Scientist: How does a binder grip a site made largely of loops, where backbone groups that need hydrogen bonds lie among aromatic rings and charged lysines? The target is a NodB homology domain-containing protein: MNNFPDKKTIYLTFDDGPSKNTIKILDILKKYKVKATFFVCGNTTEFGKKVYKRIVNEGHAIGNHTFSHNYKVIYSSEEAFLKDLKKLENFLFSVAGVKPKIIRFPGGSNTSIGKKYGGIKLTERLTTKVLLDGYQYFDWNVSSRDATKVTQDKEIIINSVLQDVKDGGNIVLFHDSWPKTTTVEALPTIIEELLKRGYRFDILTKDSFYVHFL

Our first reference is this 93-residue minibinder: MITEDELEEFRESNMERQFALFKKFLRREGYEVDKDASEEEFEELFAGFLEIVMENLSEDGTSVDPDEVQRGFRRLLRRARRRGRRVLRRPRR

Backbone model:
């Protein structure tokens, strides 16, 4: 049963980090005293490890976006997906002391690229399997459109979010991968305007509001 | 030459793997990343390559023309050399 928020709520989500942009986003979130959710990939560098710790220590949610983010590998079989997911889970536990129960499928739960490698029944089995294993997966209902180009125009990002948010729960898709510099630049305007409109900000949890494309 | 399979892996992998593959592609063209190059210079070159890959995606986003990417990549490298960018060094044969 889905857990709709009592008040209009923004769940900022960022896929594909950590990168240098993740740090800048964390600085912005701290300035505005809002929390967000980061669906991270594996990054074994000392930089990556420091960012994971900062996400957790500053009260944001960290979610599992698979270690490799390699569609051919993770969508080749159910076993391959779960192995990659567990690899990141164990890595995050070793670095930051958390085992995330929230995930986001690379490409979304209905990914056409995932269907290319594993067929349509694989994605249906994976969504069922992760729920049975005690995870929650999250798609989105508001897209920033920051990934329709390598580095999207800042005003397109701002307008995409501000035009599409609605009453109730809004899970907003952004990316904090290395080239998403204009996502960083857009974020203050988006947060300020949504605060002015009376939205609250919250993190995703296993039991929170969710969006499922499958 | 960069293969379709390598571009598929590049597009679909995390950033750490993407950087490793990009450095491999540079070496195949006869370059190395200069150890003294600024992080910003490397990232600018990488961003240019990523744009070339994305601009050459099929309409459904599932494939990329490796010949177009290879041509764009060589143009990117020529431009970087003309501007005297320190990020690229040619190793001795």
């Amino acid at each position: 049963m889905n857990n709709f928020p009592d008040k209009k709520t923004i769940y900022l989500t960022f896929d594909d980090g950590p990168s240098k942009n993740t740090i800048k986003i964390l600085d912005i979130l701290k300035k505005y005293k809002v929390k967000a959710t980061f669906f991270v990939c594996g990054n074994t560098t000392e930089f990556g490890k420091k960012v994971y710790k900062r996400i957790v220590n500053e009260g944001h949610a960290i979610g599992n976006h698979t270690f490799s983010h390699n569609y051919k590998v993770i969508y080749s079989s159910e076993e391959a997906f779960l192995k990659d997911l567990k690899k990141l889970e164990n890595f995050l536990f070793s670095v930051a002391g958390v085992k995330p129960k929230i995930i986001r499928f690379p490409g979304g739960s209905n990914t056409s690229i995932g269907k290319k490698y594993g067929g349509i029944k694989l994605t249906e089995r994976l969504t069922t399997k992760v729920l049975l294993d005690g995870y929650q997966y999250f798609d989105w209902n508001v897209s920033s459109r920051d990934a329709t180009k390598v580095t999207q125009d800042k005003e397109i990002i701002i307008n995409s979010v501000l035009q599409d948010v609605k009453d109730g729960g809004n899970i907003v898709l952004f990316h904090d991968s290395w080239p998403k510099t204009t996502t960083v630049e857009a974020l203050p305007t988006i947060i300020e305007e949504l605060l002015k409109r009376g939205y609250r900000f919250d993190i995703l949890t296993k039991d929170s509001f969710y969006v499922h494309f499958l | 030459m960069i293969t379709e399979d390598e571009l598929e892996e590049f597009r679909e992998s995390n950033m750490e793997r993407q950087f490793a593959l990009f450095k491999k592609f540079l070496r195949r063209e006869g370059y190395e990343v200069d150890k003294d190059a600024s992080e910003e210079e490397f990232e600018e070159l990488f961003a240019g390559f990523l744009e070339i890959v994305m601009e050459n995606l099929s309409e459904d986003g599932t494939s990329v023309d490796p010949d177009e990417v290879q041509r764009g990549f060589r143009r990117l490298l020529r431009r970087a050399r003309r501007r005297g960018r320190r990020v690229l060094r040619r190793p001795r044969r």

Colleague: It has to suit both polar and greasy surfaces. All structures and binding effects here are computed predictions, not experimental findings.

Scientist: In binder helix 3, Glu43 forms a salt bridge with target Lys20, Glu44 has no steady partner, and Glu51 grazes target Val150. Is Glu43Trp/Glu44His/Glu51Arg a stronger binder, a weaker one, or no different?

Colleague: Weaker, by prediction. The design cannot be placed reliably, so its contacts are unknown. Losing the salt bridge may contribute.

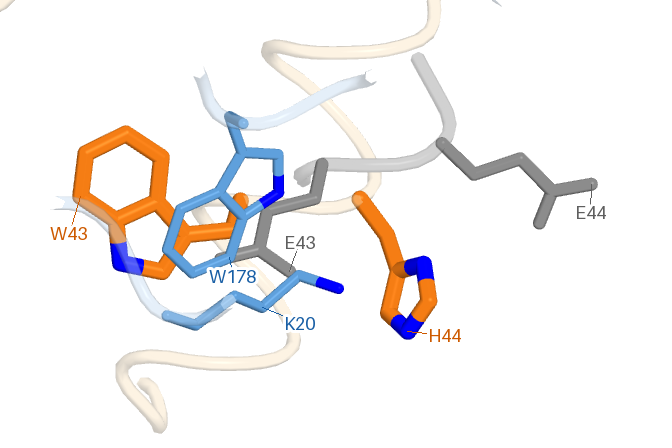
Glu43Trp/Glu44His near target Lys20 and Trp178, with old side chains gray, new ones orange and target residues blue. Throughout, dashed lines are the polar contacts of just the one model drawn; the description keeps to bonds found in a majority of the models.

Scientist: Glu16, in binder helix 2, hydrogen-bonds to the backbone and side chain of target Thr44. Does Glu16Gly/Glu43Trp leave binding intact?

Colleague: No, it impairs predicted binding, and no clear pose emerges. Glycine has no side chain to reach Thr44 and may loosen the helix, while tryptophan cannot form the salt bridge.

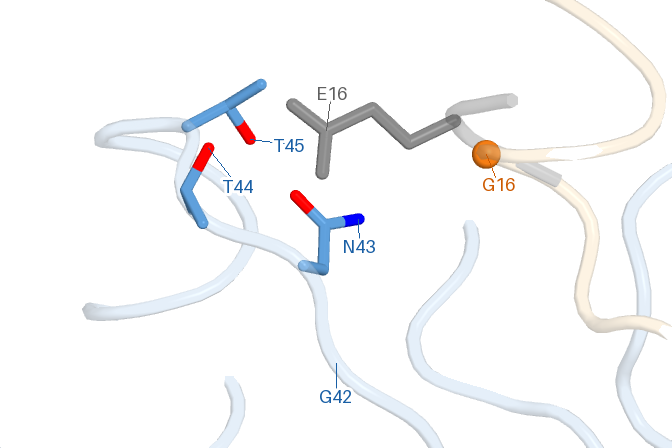
Glu16Gly, laid onto the reference pose, near target Gly42, Asn43, Thr44 and Thr45.

Scientist: Phe19, also in helix 2, rests against target Trp178. Suppose I claim that Phe19Arg/Glu43Asp binds better than the reference. Do you agree?

Colleague: I disagree; it is predicted to bind worse, with uncertain placement. Arginine puts charge at an aromatic contact, and aspartate may be too short for target Lys20.

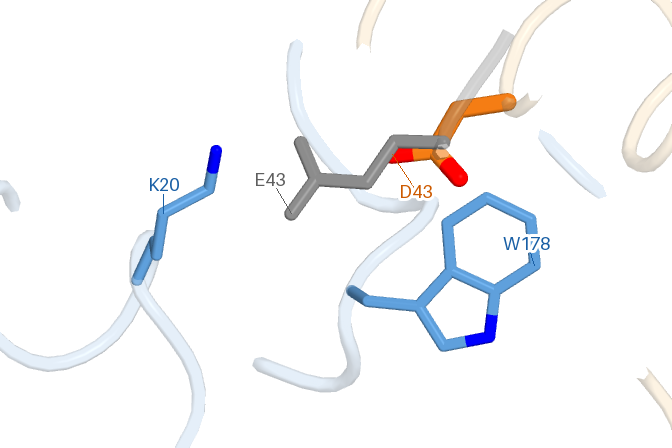
Glu43Asp beside target Lys20 and Trp178.

Scientist: Binder Glu8, in helix 1, pairs with target Lys116 and hydrogen-bonds to Tyr117. Met15, in helix 2, lies against target Ser19 and Trp178, while binder loop residue Asp36 has no lasting contact. Does Glu8Leu/Met15Pro/Asp36Asn hold on any differently?

Colleague: Not really; predicted binding is about the same, so the reference stays. Leu8 and Asn36 lack steady partners, and Pro15 only brushes target Asp16 and Trp178. New contacts, from binder Asn14 to target Cys41 and binder Thr62 to target Lys116, may compensate.

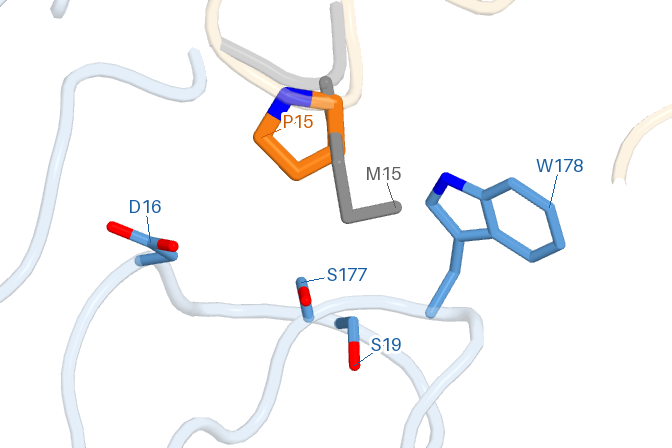
Met15Pro among target Asp16, Ser19, Ser177 and Trp178.

Scientist: Binder Glu12, in helix 1, lies against target Tyr71 and Tyr117 and hydrogen-bonds with His69, Tyr117 and the Lys72 backbone. Binder Glu9 skims target Asn70, and Ser13, in the following loop, skims target Ser68 through Asn70. How does Glu9Gln/Glu12Lys/Ser13Asn change affinity?

Colleague: It probably lowers it, according to the prediction, which leaves the pose unresolved. Reversing a charge near target Lys72 could be unfavorable.

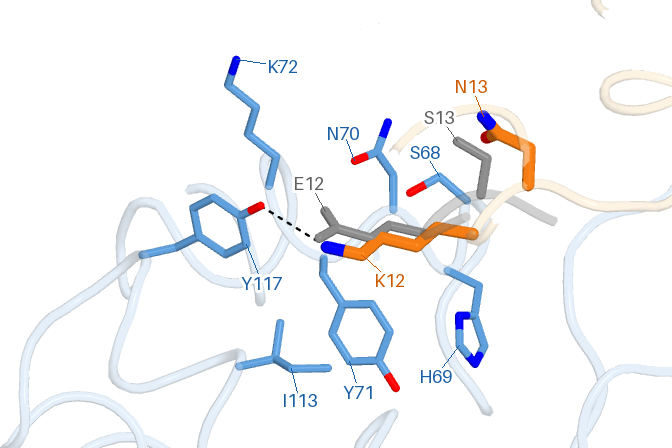
Glu12Lys/Ser13Asn near target His69, Tyr71, Lys72 and Tyr117.

Scientist: Binder loop residue Asn14 hydrogen-bonds to the backbones of target Gly42 and Phe67, and sits against Ser68, pairing backbone to backbone. Would Ser13Leu/Asn14Tyr/Glu43Trp lose grip?

Colleague: Yes, its grip is expected to loosen. There is no dependable structure, but tyrosine may be too bulky where the small amide fits.

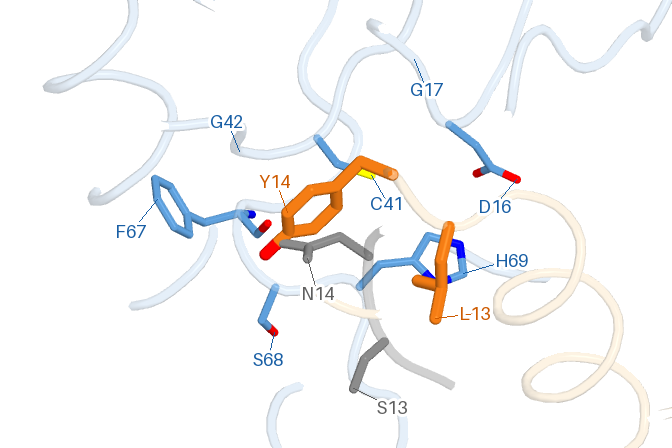
Ser13Leu/Asn14Tyr, overlaid on the reference pose, near target Gly42, Phe67 and Ser68.

Scientist: Binder Thr62, in a later loop, lightly touches target Lys116. Asn14Pro/Glu16Gln/Thr62Asp changes it along with those hydrogen-bonding residues. Stronger, weaker or unchanged?

Colleague: Weaker in the model, with no settled arrangement. Proline lacks both the side-chain amide and a backbone NH, so it plausibly disrupts the loop pairing, though the other changes may matter too.

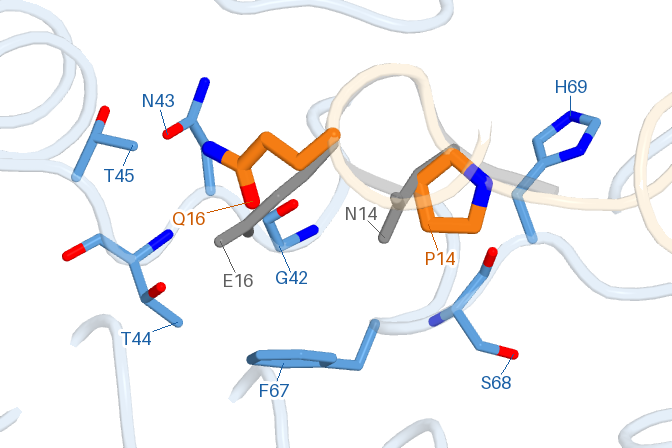
Asn14Pro/Glu16Gln, laid onto the reference pose, near target Gly42, Thr44 and Ser68.

Scientist: Ser13Ala/Asn14Pro/Glu51Ala combines that proline with alanines at lightly contacting positions. Does binding survive intact?

Colleague: No, computed binding suffers and the placement is unreliable. Since binder Glu16 is retained here, suspicion falls more on losing Asn14.

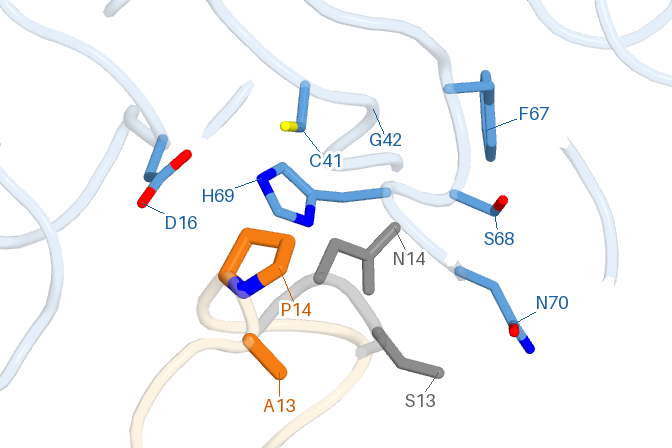
Ser13Ala/Asn14Pro near target Gly42, Phe67, Ser68 and Asn70.

Scientist: Asn14Gln/Thr62Gln keeps an amide facing the target backbone and lengthens the side chain near target Lys116. Would you agree that it beats the reference?

Colleague: No, it is predicted to bind worse. Its contacts are uncertain, but an extra methylene could push the amide at position 14 out of register.

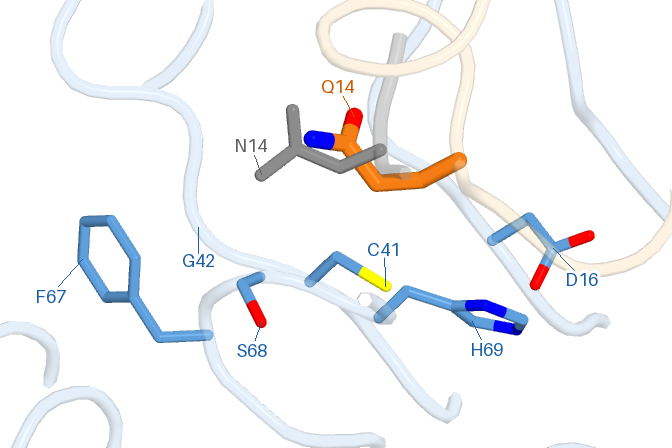
Asn14Gln among target Cys41, Gly42, Phe67 and Ser68.

Scientist: Ser13Leu/Asn14Thr/Glu43Ile alters the loop facing target Ser68 and the partner of target Lys20. Does the hold differ?

Colleague: Yes, the modelled hold weakens, without a trustworthy pose. Threonine probably cannot reproduce asparagine's hydrogen bonds, and isoleucine offers lysine no charge.

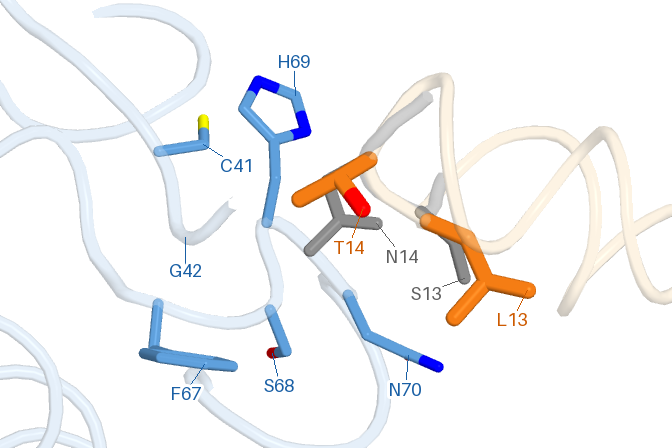
Ser13Leu/Asn14Thr, overlaid on the reference pose, near target Gly42, Phe67 and Ser68.

Scientist: What does Glu12Leu/Ser13Asp/Glu43Asn do to affinity? The old residues meet the target around Tyr71, Ser68 and Lys20, respectively.

Colleague: It is expected to lower it. No clear binding geometry emerges, but leucine cannot make side-chain hydrogen bonds and asparagine gives up the salt bridge, either of which could hurt.

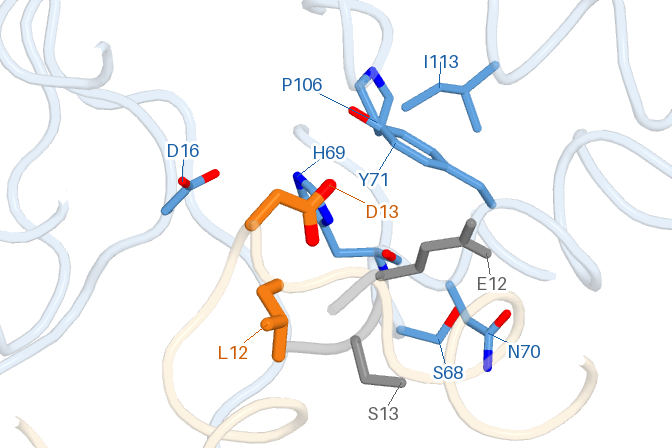
Glu12Leu/Ser13Asp, laid onto the reference pose, near target His69, Asn70, Tyr71 and Ile113.

Scientist: Glu12Asn/Asn14Ala/Met15Ala shortens side chains that reach target Tyr71, Gly42 and Trp178, respectively. Would its grip slip?

Colleague: Yes, the predicted grip loosens and the pose is undetermined. Trimming these together probably sacrifices both polar and nonpolar contact.

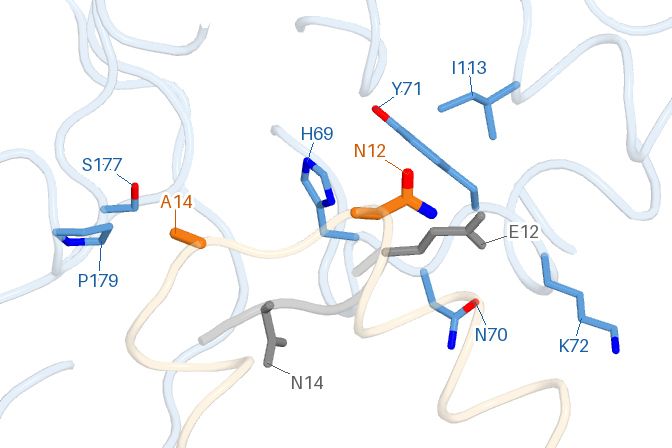
Glu12Asn/Asn14Ala, overlaid on the reference pose, with target His69, Tyr71, Lys72 and Ile113.

Scientist: Glu8Leu/Met15Gln replaces the partner of target Lys116 and Tyr117, and the methionine against target Ser19 and Trp178. Is it stronger, weaker or the same?

Colleague: Far stronger, by prediction, and it becomes the reference. Leu8 only grazes Lys116 and Tyr117, while Gln15 lies against Trp178. Binder Asp5 gains a salt bridge with target Lys72, and binder Thr62 settles against target Ile113 and Lys116.

The earlier Leu8 design with Pro15 and Asn36 comes out level, which points toward Gln15 without isolating it. Glutamine may suit a partly exposed spot, covering the ring while its amide stays hydrated.

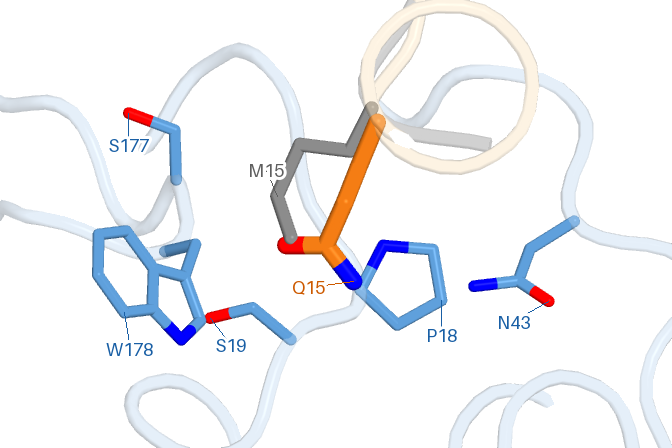
Met15Gln near target Pro18, Ser19, Asn43 and Trp178.

Scientist: In this reference, binder Glu12 bonds through its backbone to target His69, leans on Tyr71 and hydrogen-bonds to that residue's backbone. Binder Ser13 still skims target Ser68 through Asn70, and Phe46, in helix 3, contacts target Trp178. Say I claim Glu12Tyr/Ser13Gln/Phe46Ala binds better. Agree or disagree?

Colleague: Agree; predicted binding improves, and this is the new reference. Tyr12 keeps the His69 bond and lies against target Tyr71 and Ile113. Gln13 meets target Asn70, and Ala46 still touches Trp178. That tryptophan gains a hydrogen bond from binder Gln18 and contact with binder Leu50, although binder Thr62 loses a backbone hydrogen bond to target Lys116.

The tyrosine ring may cover the nonpolar patch better than glutamate or leucine can, and alanine may let its neighbors approach Trp178. No single change can take the credit.

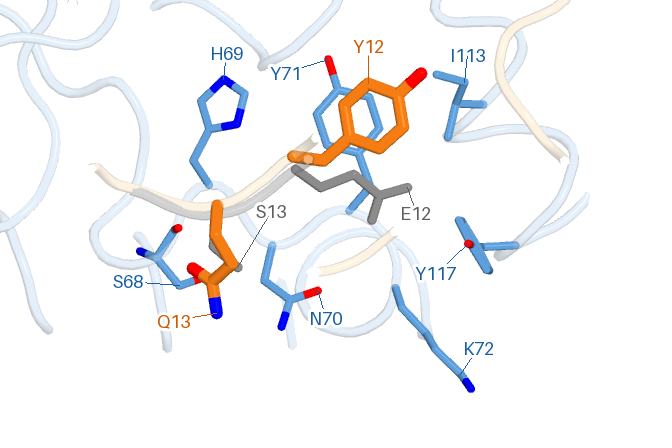
Glu12Tyr/Ser13Gln near target His69, Asn70, Tyr71 and Ile113.

Scientist: Binder Leu8 now just brushes target Tyr117, and Gln13 rests on target Asn70. How does Leu8Met/Gln13Ser affect affinity?

Colleague: It probably raises it, by prediction, and both changes are kept. Met8 still only brushes Tyr117, Ser13 returns to light contact with target Ser68 through Asn70, and binder Glu16 gains contact with target Thr45. These small shifts do not clearly explain the gain.

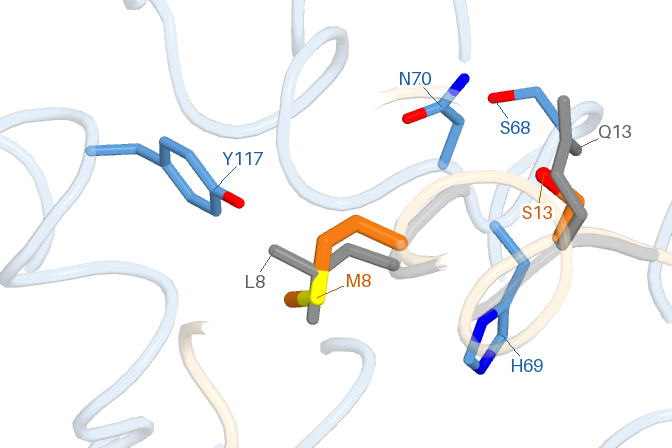
Leu8Met/Gln13Ser with target Ser68, His69, Asn70 and Tyr117.

Scientist: Which design is best overall?

Colleague: This one, which carries Glu8Met/Glu12Tyr/Met15Gln/Phe46Ala relative to the start. It is predicted to bind far better than the start, with a confidently modelled interface: MITEDELMEFRYSNQERQFALFKKFLRREGYEVDKDASEEEFEELAAGFLEIVMENLSEDGTSVDPDEVQRGFRRLLRRARRRGRRVLRRPRR

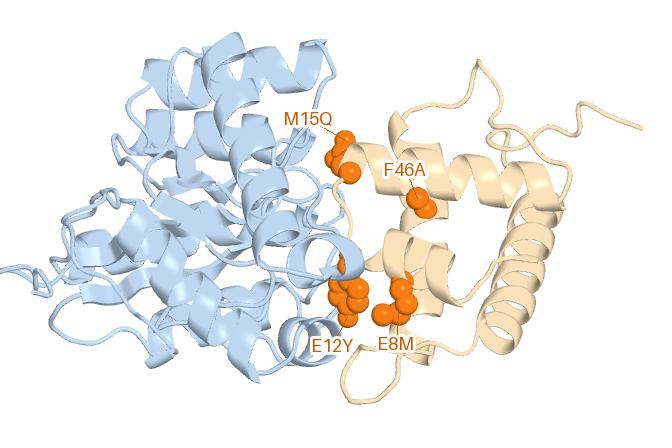
The whole final complex, with the target pale blue, the binder pale orange and side chains that differ from the start as orange spheres.

Scientist: So what does this target want from a binder?

Colleague: The predictions favor precise polar contacts with its loops: binder Asn14 for the target backbone at Gly42, Phe67 and Ser68, and binder Glu16 for target Thr44. Beside these, they favor an aromatic residue, binder Tyr12, against target Tyr71 and Ile113, with binder Thr62 meeting Ile113 and Lys116.

Target Trp178 takes a mixed enclosure of binder side chains: polar Gln15 and Gln18, aromatic Phe19, small Ala46 and Ala47, and greasy Leu50. Binder Leu50 and Met54 also cover target Val150. Acids meet the lysines, binder Glu39 and Glu43 at target Lys20 and binder Asp5 at target Lys72, whereas the acid at binder position 8 appears dispensable.

The predictions disfavor designs that replace binder Asn14, Glu16, Phe19 or Glu43, in several cases even with close chemical relatives, or that put lysine, leucine or asparagine at position 12. Those changes always come with others, so each warning is an inference, best supported for Asn14 and Glu43.